# Editing a helical minibinder against an ArsR family regulator

The starting design is an 88-residue minibinder that lays two helices against a mostly helical surface of its target, a DNA-binding ArsR family transcriptional regulator from Pseudomonadota.

Target sequence: MSIQLIFEALASPVRRKILAYVAHHEMNAGDIAARFDMSKPSISQHLQLLEHAGLVASEKRGKYVYYRQVSDTLANSLTGFVQDICPIGAPLRRESAENARKAQEKDGGAASDQGSDINTPDQPPPNRG

Starting design: NEEEEEEEIEFLRRIIEYAKSIKEILERIIERIERAIEALDNSEDNSEATRELKERLKKRIELFKSQYEVVDAFYRDLKEELRELEAQ

The predicted pose of the binder on its target:
């Protein structure tokens, strides 16, 4: 269910821009409204949707409410999603593919399992730390 | 400004990778359920327990397929948006 809320919150280009902006800045609703040339009630509605999905958090500081991005929500929801479907799909976690690559350093036998069949190679970015 | 556009692009890429991860999980579980249903269909076990299991798997797979369609549409929309931003 939290996956549904997250996708619904992220469906709006305006909400995605708000999230990107507050990733590095804690801002009150007035400052955000001025940045996007929108009314405070409109921005407040977007922020409520984002907060309901767990993508932003708010804190009252004096007479203003400040918002910040909750940056680990996406990763946590992905882990929760895998666990929610666990009865059938627990070994399909994305981290299992990464762990299999690390396990190759101990045992070369895992080389035949690149976390994928050869037919559709998963092409993540070249530089994975 | 330029830095704000780069932040938007980087965040959009994070969302795209998130959606891709969900799609991949759904693809694998759907494939496993399809194989399980096929195995039950090829079995000559016509017990009520087998029939009930097949019906539960059919209901679960339809839910996962519905979720996949929603996430896939979202993923494609975001990739198009990214292409438009990078072309500016």
């Amino acid at each position: 269910m939290s996956i549904q809320l997250i996708f619904e919150a992220l469906a709006s280009p305006v909400r995605r821009k708000i999230l990107a902006y507050v990733a590095h800045h804690e801002m009150n609703a007035g400052d955000i409204a001025a940045r996007f040339d929108m009314s405070k009630p409109s921005i407040s509605q977007h922020l409520q949707l984002l907060e309901h999905a767990g993508l932003v958090a708010s804190e009252k500081r004096g007479k203003y409410v400040y918002y910040r991005q909750v940056s680990d929500t996406l990763a946590n929801s992905l882990t929760g999603f895998v666990q929610d479907i666990c009865p059938i799909g627990a070994p399909l976690r994305r981290e299992s593919a990464e762990n299999a690559r690390k396990a190759q350093e101990k045992d070369g036998g895992a080389a035949s399992d690149q976390g994928s069949d050869i037919n559709t190679p998963d092409q993540p970015p070249p530089n994975r730390g | 400004n330029e830095e704000e556009e780069e932040e938007e692009i980087e965040f959009l890429r994070r969302i795209i990778e998130y959606a891709k991860s969900i799609k991949e999980i759904l693809e694998r579980i759907i494939e496993r359920i399809e194989r399980a249903i096929e195995a039950l269909d090829n079995s000559e076990d016509n017990s009520e327990a087998t029939r009930e299991l097949k019906e539960r798997l059919k209901k679960r797979i339809e839910l996962f397929k519905s979720q996949y369609e929603v996430v896939d549409a979202f993923y494609r929309d975001l990739k198009e948006e990214l292409r438009e931003l990078e072309a500016q």

Residues belong to the binder unless marked as the target's. Along helix 1, F11, I15, Y18, I22 and I25 cover a hydrophobic stretch that includes target F7, L10, L19, L74, L78 and F81. Helix 2 adds V71 and F74 against target F7. Salt bridges join E4 to target R35 and E81 to target R16.

All structures and binding outcomes here are computed, and only experiments could confirm them. Each design edits the incumbent, the best design so far.

## Design 1: R14H/R28L/F74R

Q: R14 hydrogen-bonds to the backbone of target S71, R28 has no regular partner, and F74 rests against target F7 and L10. Would R14H/R28L/F74R strengthen the grip?

A: No, the predicted grip is far weaker, and no reliable pose emerges. Putting a charge against hydrophobic side chains makes F74R a likely culprit, though it is not tested alone.

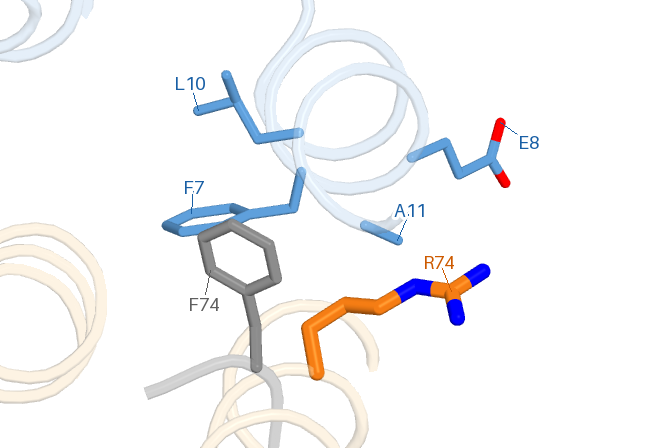
F74R beside target F7 and L10, with the old side chain gray, the new one orange and target residues blue. Each close-up shows one of several predicted models, with close polar atoms joined by dashes; the description keeps to bonds found in a majority of the models.

## Design 2: S21D/L26M

Q: On helix 1, S21 touches target L78, and L26 touches target F81. Any binding penalty from S21D/L26M?

A: Yes, a large predicted penalty, with no convincing placement for the binder. Methionine stays hydrophobic, so suspicion falls on aspartate, which is costly to pull out of water beside a leucine.

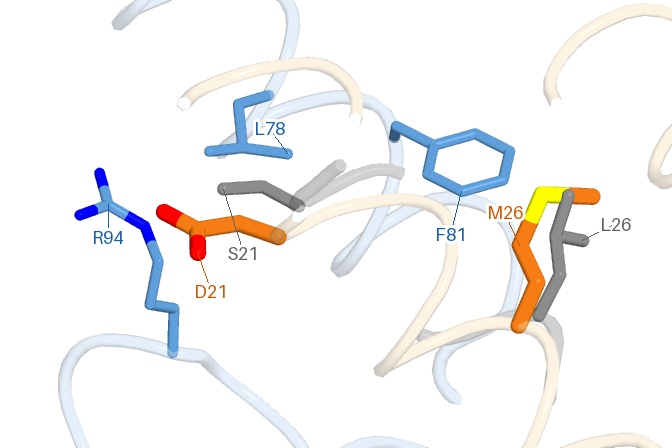
S21D/L26M overlaid on the earlier pose, near target L78 and F81.

## Design 3: Y18E/A19V/R60M

Q: Y18 nestles among target I6, F7 and L74 and hydrogen-bonds to target S77. A19 grazes target F7, and R60 grazes target P87. How does Y18E/A19V/R60M bind compared with the incumbent?

A: Far more weakly, by prediction, and its pose is uncertain. Glutamate probably cannot replace a ring that offers both hydrophobic surface and a hydroxyl, although the other edits may contribute.

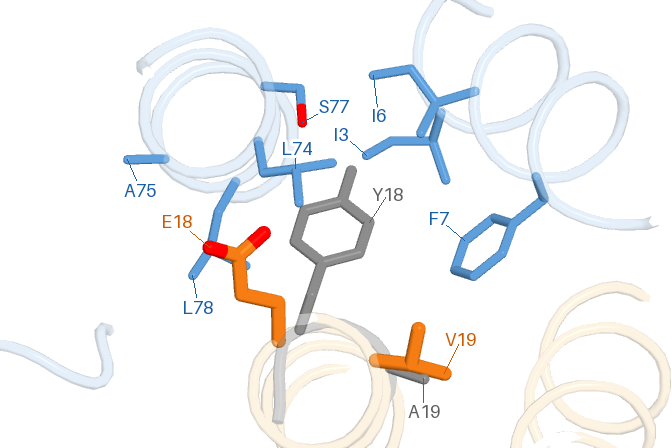
Y18E/A19V overlaid on the earlier pose, near target I6, F7, L74 and S77.

## Design 4: E8L/R14K

Q: E8 lies against target K17, and R14 bonds to the backbone of target S71. Quick check on E8L/R14K: gain, loss or wash?

A: A predicted gain, and this becomes the incumbent. L8 touches target K17 and A20, K14 leans on target L74, and F11 now also reaches target L10 and R16. Leucine plausibly suits the alanine and the lysine's hydrocarbon stem, but either edit could be responsible.

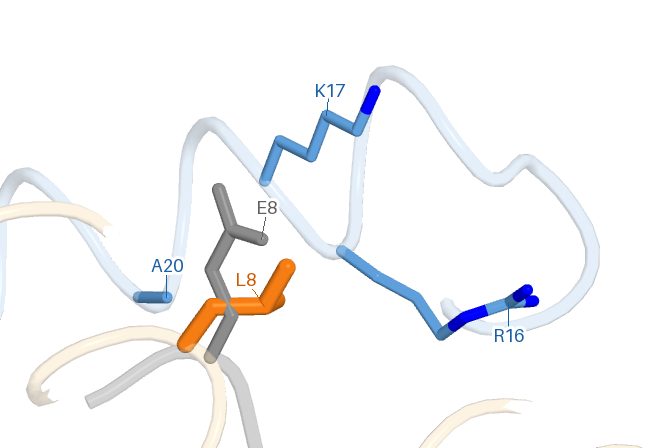
E8L beside target R16, K17 and A20.

## Design 5: L8K/E10D/I25W

Q: L8 covers target K17 and A20, E10 brushes target H24, and I25 meets target F81 and V82. Would L8K/E10D/I25W tighten the hold?

A: No, modelled binding drops sharply, leaving no dependable pose. Lysine may be repelled by target R16 and K17, and tryptophan may overfill the isoleucine's space.

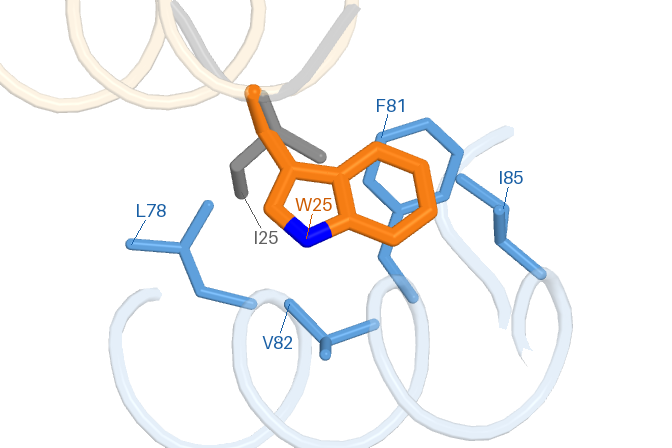
I25W overlaid on the earlier pose, near target F81 and V82.

## Design 6: R32L/F64W

Q: R32 makes no lasting contact, while F64 on helix 2 sits against target I85. Does R32L/F64W carry a binding penalty?

A: Yes, a penalty is predicted. L32 finds no partner, W64 only skims target T120, and E4 fits less closely against target R35. The binder shifts, perhaps to accommodate the bulkier ring.

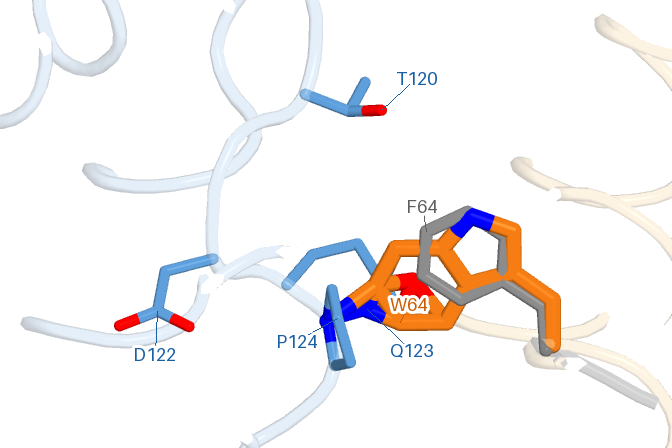
F64W near target T120, with the old binder overlaid on the new pose.

## Design 7: R28S/F74M

Q: R28 has no settled partner, and F74 covers target F7 and L10. How does R28S/F74M compare with the incumbent?

A: It is predicted to bind far more weakly. M74 keeps those neighbors and adds target A11, and D77 gains a salt bridge to target R16. However, the pose moves, and helix 1 gives up contacts with target I6, R16 and L74. The rigid ring at 74 may help seat the whole binder.

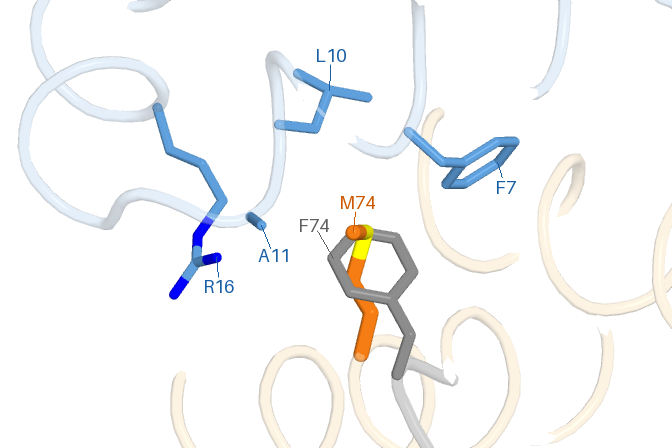
F74M beside target F7, L10 and A11.

## Design 8: E4R/F11I/Y18T

Q: E4 pairs with target R35, F11 spans target L10, R16, L19 and A20, and Y18 engages target I6, F7, L74, S77 and L78. Is E4R/F11I/Y18T a gain, loss or wash?

A: A computed loss. In a shifted pose, R4 trades the salt bridge for a hydrogen bond to target Y21, I11 keeps target L19 and A20, and T18 keeps only target L74. New contacts from E7 and L8 apparently cannot make up the difference.

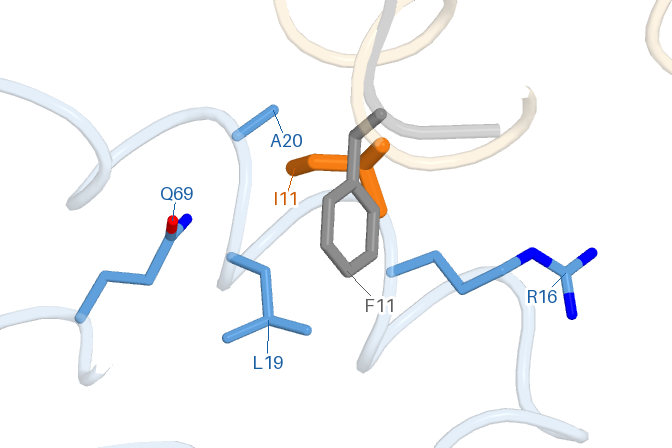
F11I near target L19 and A20, with the old binder overlaid on the new pose.

## Design 9: F11N/I22L

Q: F11 covers the patch around target L19 and A20, and I22 fits among target I3, F7, L78 and F81. Would F11N/I22L strengthen the grip?

A: No, the expected grip is much weaker, with no trustworthy pose. Polar asparagine probably suits its largely nonpolar patch poorly, and leucine's different branching may also matter.

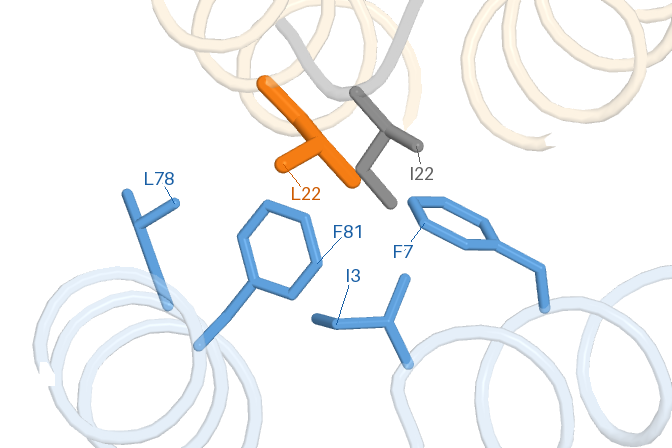
I22L among target I3, F7, L78 and F81.

## Design 10: L8W/I22L

Q: L8 rests on target K17 and A20, and I22 sits in the cluster around target F7 and F81. Any binding penalty from L8W/I22L?

A: Yes, a heavy one is predicted, again without a clear pose. I22L is common to this loss and the previous one, which hints at a shape mismatch, but the large tryptophan could be at fault here.

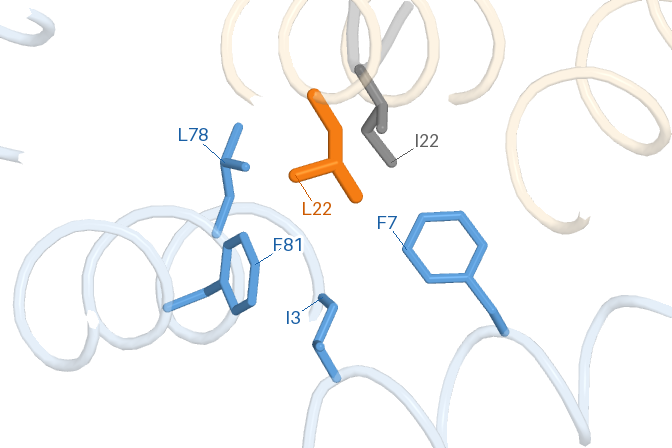
I22L with target I3, F7, L78 and F81 around it.

## Design 11: E7S/L78K

Q: E7 touches target H24, and the binder's L78, on helix 2, lies along target R16. How does E7S/L78K bind relative to the incumbent?

A: About equally in the prediction, so the edits are not kept. S7 lets go, while K78 hydrogen-bonds to the backbone of target A11 but sits near the like charge of target R16. As the pose shifts, E4 swaps target R35 for target Y21. Gains and losses seem to cancel.

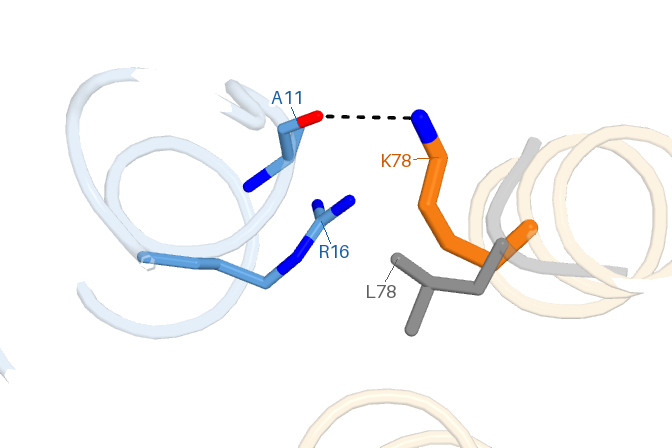
L78K near target A11 and R16, with the old binder overlaid on the new pose.

## Design 12: I22V/Q67M

Q: I22 contacts target I3, F7, L78 and F81, while Q67 on helix 2 has no consistent partner. Quick check on I22V/Q67M: gain, loss or wash?

A: A modelled gain, and these edits join E8L/R14K in the incumbent. V22 keeps only target F7, M67 reaches target F81, and A19 settles against target F7. The helices may now share this hydrophobic patch more comfortably, with one side chain shrinking as another reaches in.

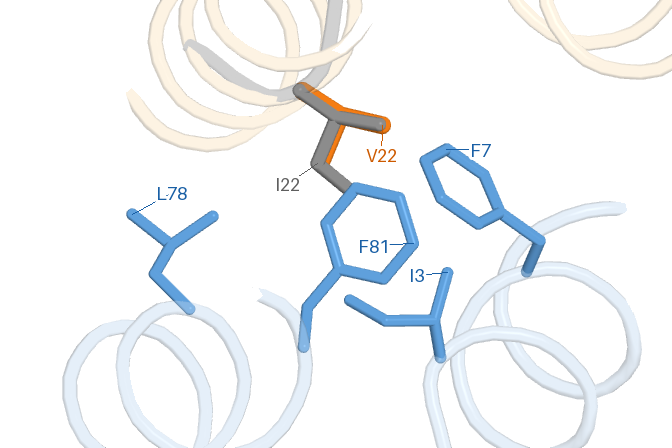
I22V near target F7 and F81, with the old binder overlaid on the new pose.

## Design 13: S21G/M67S

Q: S21 meets target L78, and M67 meets target F81. Would S21G/M67S improve the hold?

A: No, predicted binding weakens. G21 hardly reaches target L78, S67 makes no stable contact, and F64 parts from target I88. Both edits remove packing surface, a likely cost, and glycine may also loosen helix 1.

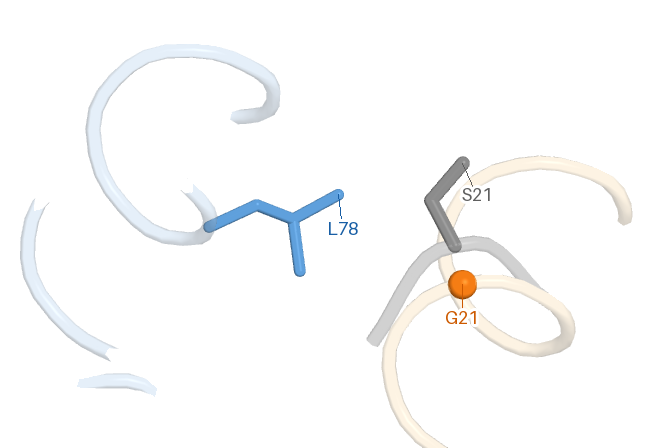
S21G beside target L78.

## Design 14: Y18T/I25V/A36E

Q: Y18 engages target I6, F7, L74, S77 and L78, I25 touches target F81 and V82, and A36 is unengaged. Is there a penalty for Y18T/I25V/A36E?

A: Yes, a large computed one. T18 retains only target L74, V25 retains only target V82, and E36 just brushes target Q114. The pose shifts, and F11, K14 and I15 also shed contacts. Shrinking these central side chains probably unseats helix 1.

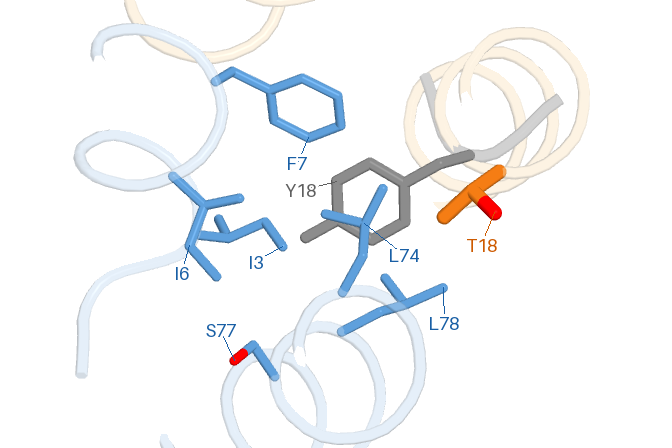
Y18T among target I6, F7, L74, S77 and L78.

## Design 15: E10H/A36R

Q: In the incumbent, E10 hydrogen-bonds to target H24, and A36 has no regular partner. How does E10H/A36R compare?

A: It is expected to bind about as well, and the incumbent stays. Neither new side chain holds the target, and a shift costs helix 2 contacts with target I88 and L92. Those contacts and the hydrogen bond appear to matter little.

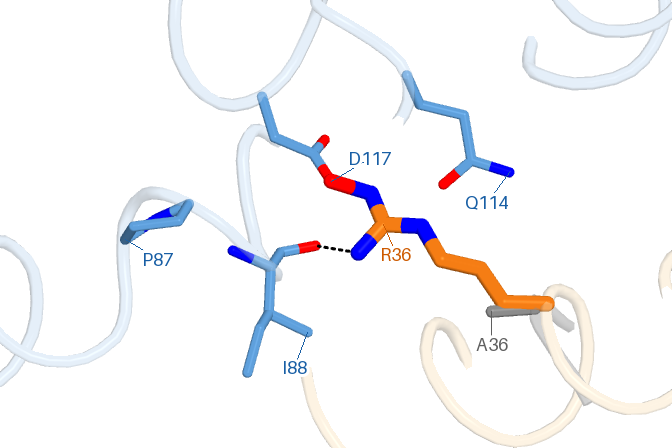
A36R with target P87, I88 and Q114, the old binder overlaid on the new pose.

## Design 16: L8F/L12G

Q: L8 lies over target K17 and A20, and L12 grazes target R16. Gain, loss or wash for L8F/L12G?

A: A predicted wash, so neither edit is kept. F8 lies along target R16 and K17, and G12 is out of contact. In the altered pose, F74 gains target A11 while E7 and F11 lose contacts. Position 8 seems to tolerate a phenyl ring.

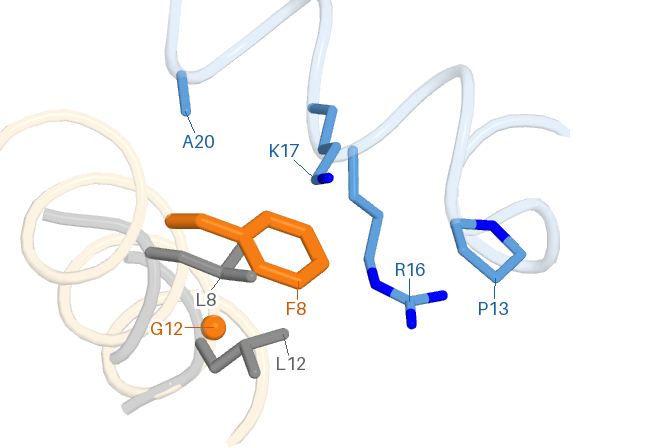
L8F/L12G near target R16 and K17, with the old binder overlaid on the new pose.

## Design 17: I15W/E31Y

Q: I15 tucks against target L10 and R16, and E31 makes no lasting contact. Would I15W/E31Y strengthen the grip?

A: No, the modelled grip is far weaker. W15 meets target L74 instead, and Y31 remains unengaged. The binder moves, and L8, K14 and Y18 lose contacts, although D77 pairs with target R16. Tryptophan is probably too large for the isoleucine's niche.

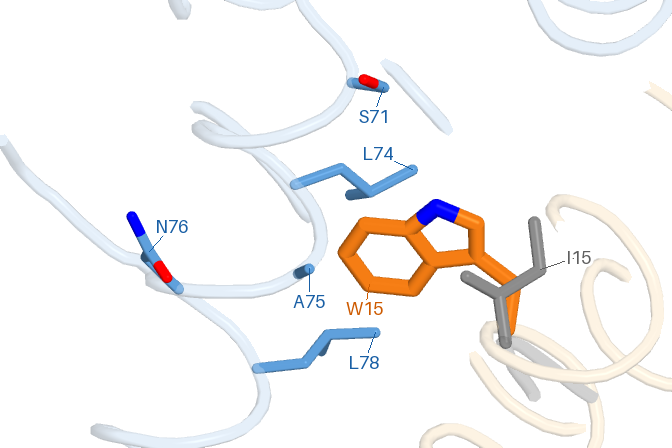
I15W near target L74, with the old binder overlaid on the new pose.

## Design 18: I29L/A49V/E81Q

Q: I29 touches target I85, A49 skims target K102, and E81 forms a salt bridge with target R16. Any penalty from I29L/A49V/E81Q?

A: Yes, the prediction shows one. L29 still touches target I85, V49 has no firm contact, and Q81 hydrogen-bonds to target R16. Losing the charge pair is the most plausible cause, though E81Q is not tested alone.

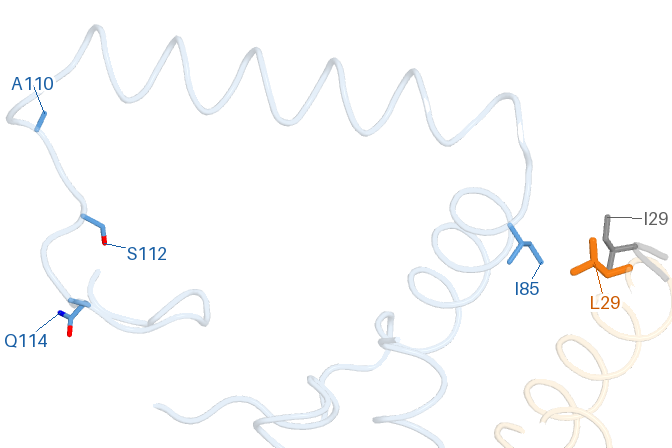
I29L beside target I85.

## Design 19: E4D/F11L/F64H

Q: E4 pairs with target R35, F11 spans target L10, R16, L19 and A20, and F64 rests on target I85 and I88. How does E4D/F11L/F64H bind compared with the incumbent?

A: More tightly, by prediction, and it becomes the incumbent. D4 keeps the salt bridge and touches target Y21, L11 holds target R16, L19 and A20, and H64 disengages. In the shifted pose, E7 touches target A20 and hydrogen-bonds to target H24, while M67 reaches target I3. Smaller side chains at 4 and 11 may let helix 1 settle better. The contacts do not explain any benefit from F64H.

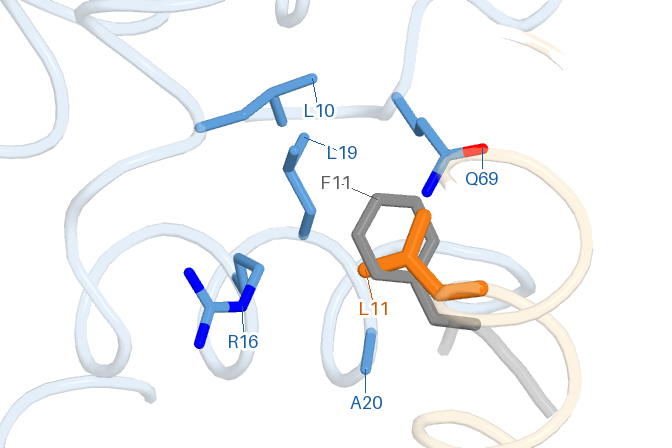
F11L beside target R16, L19 and A20.

## What this target wants

The best design overall is design 19, which carries E4D/E8L/F11L/R14K/I22V/F64H/Q67M and is predicted to bind far better than the start.

Final design: NEEDEEELIELLRKIIEYAKSVKEILERIIERIERAIEALDNSEDNSEATRELKERLKKRIELHKSMYEVVDAFYRDLKEELRELEAQ

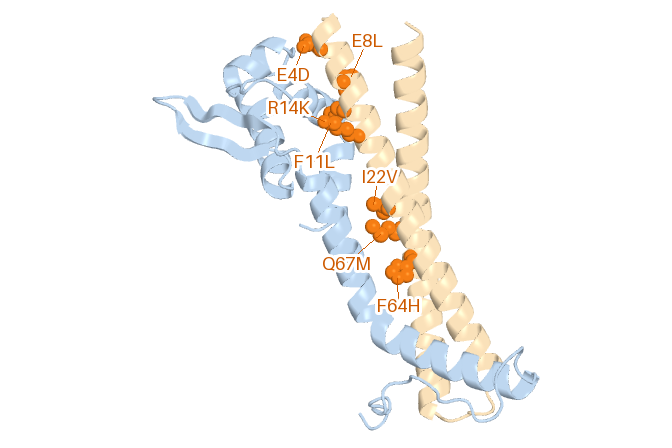
The final complex, with the target pale blue, the binder pale orange and side chains that differ from the start as orange spheres.

Because the edits come in groups, preferences at single positions are inferences. The predictions favor a closely fitted hydrophobic core: I15 against target L10 and R16, Y18 among target I6, F7, L74 and L78 with a hydrogen bond to target S77, V22 and I25 around target F81, and aromatic F74 over target F7 and L10. Around this core, they favor leucines at 8 and 11 near target A20, a small uncharged serine at 21 and a flexible methionine at 67. At the edges, they favor acidic residues at 4 and 81, facing target R35 and R16.

The predictions argue against charges at 18, 21 or 74, tryptophan at 8, 15, 25 or 64, and small polar replacements at 11, 18 or 67. Even the mild-looking I22L and F74M appear only in designs with much weaker predicted binding, which suggests that this core needs matching shape as well as hydrophobicity.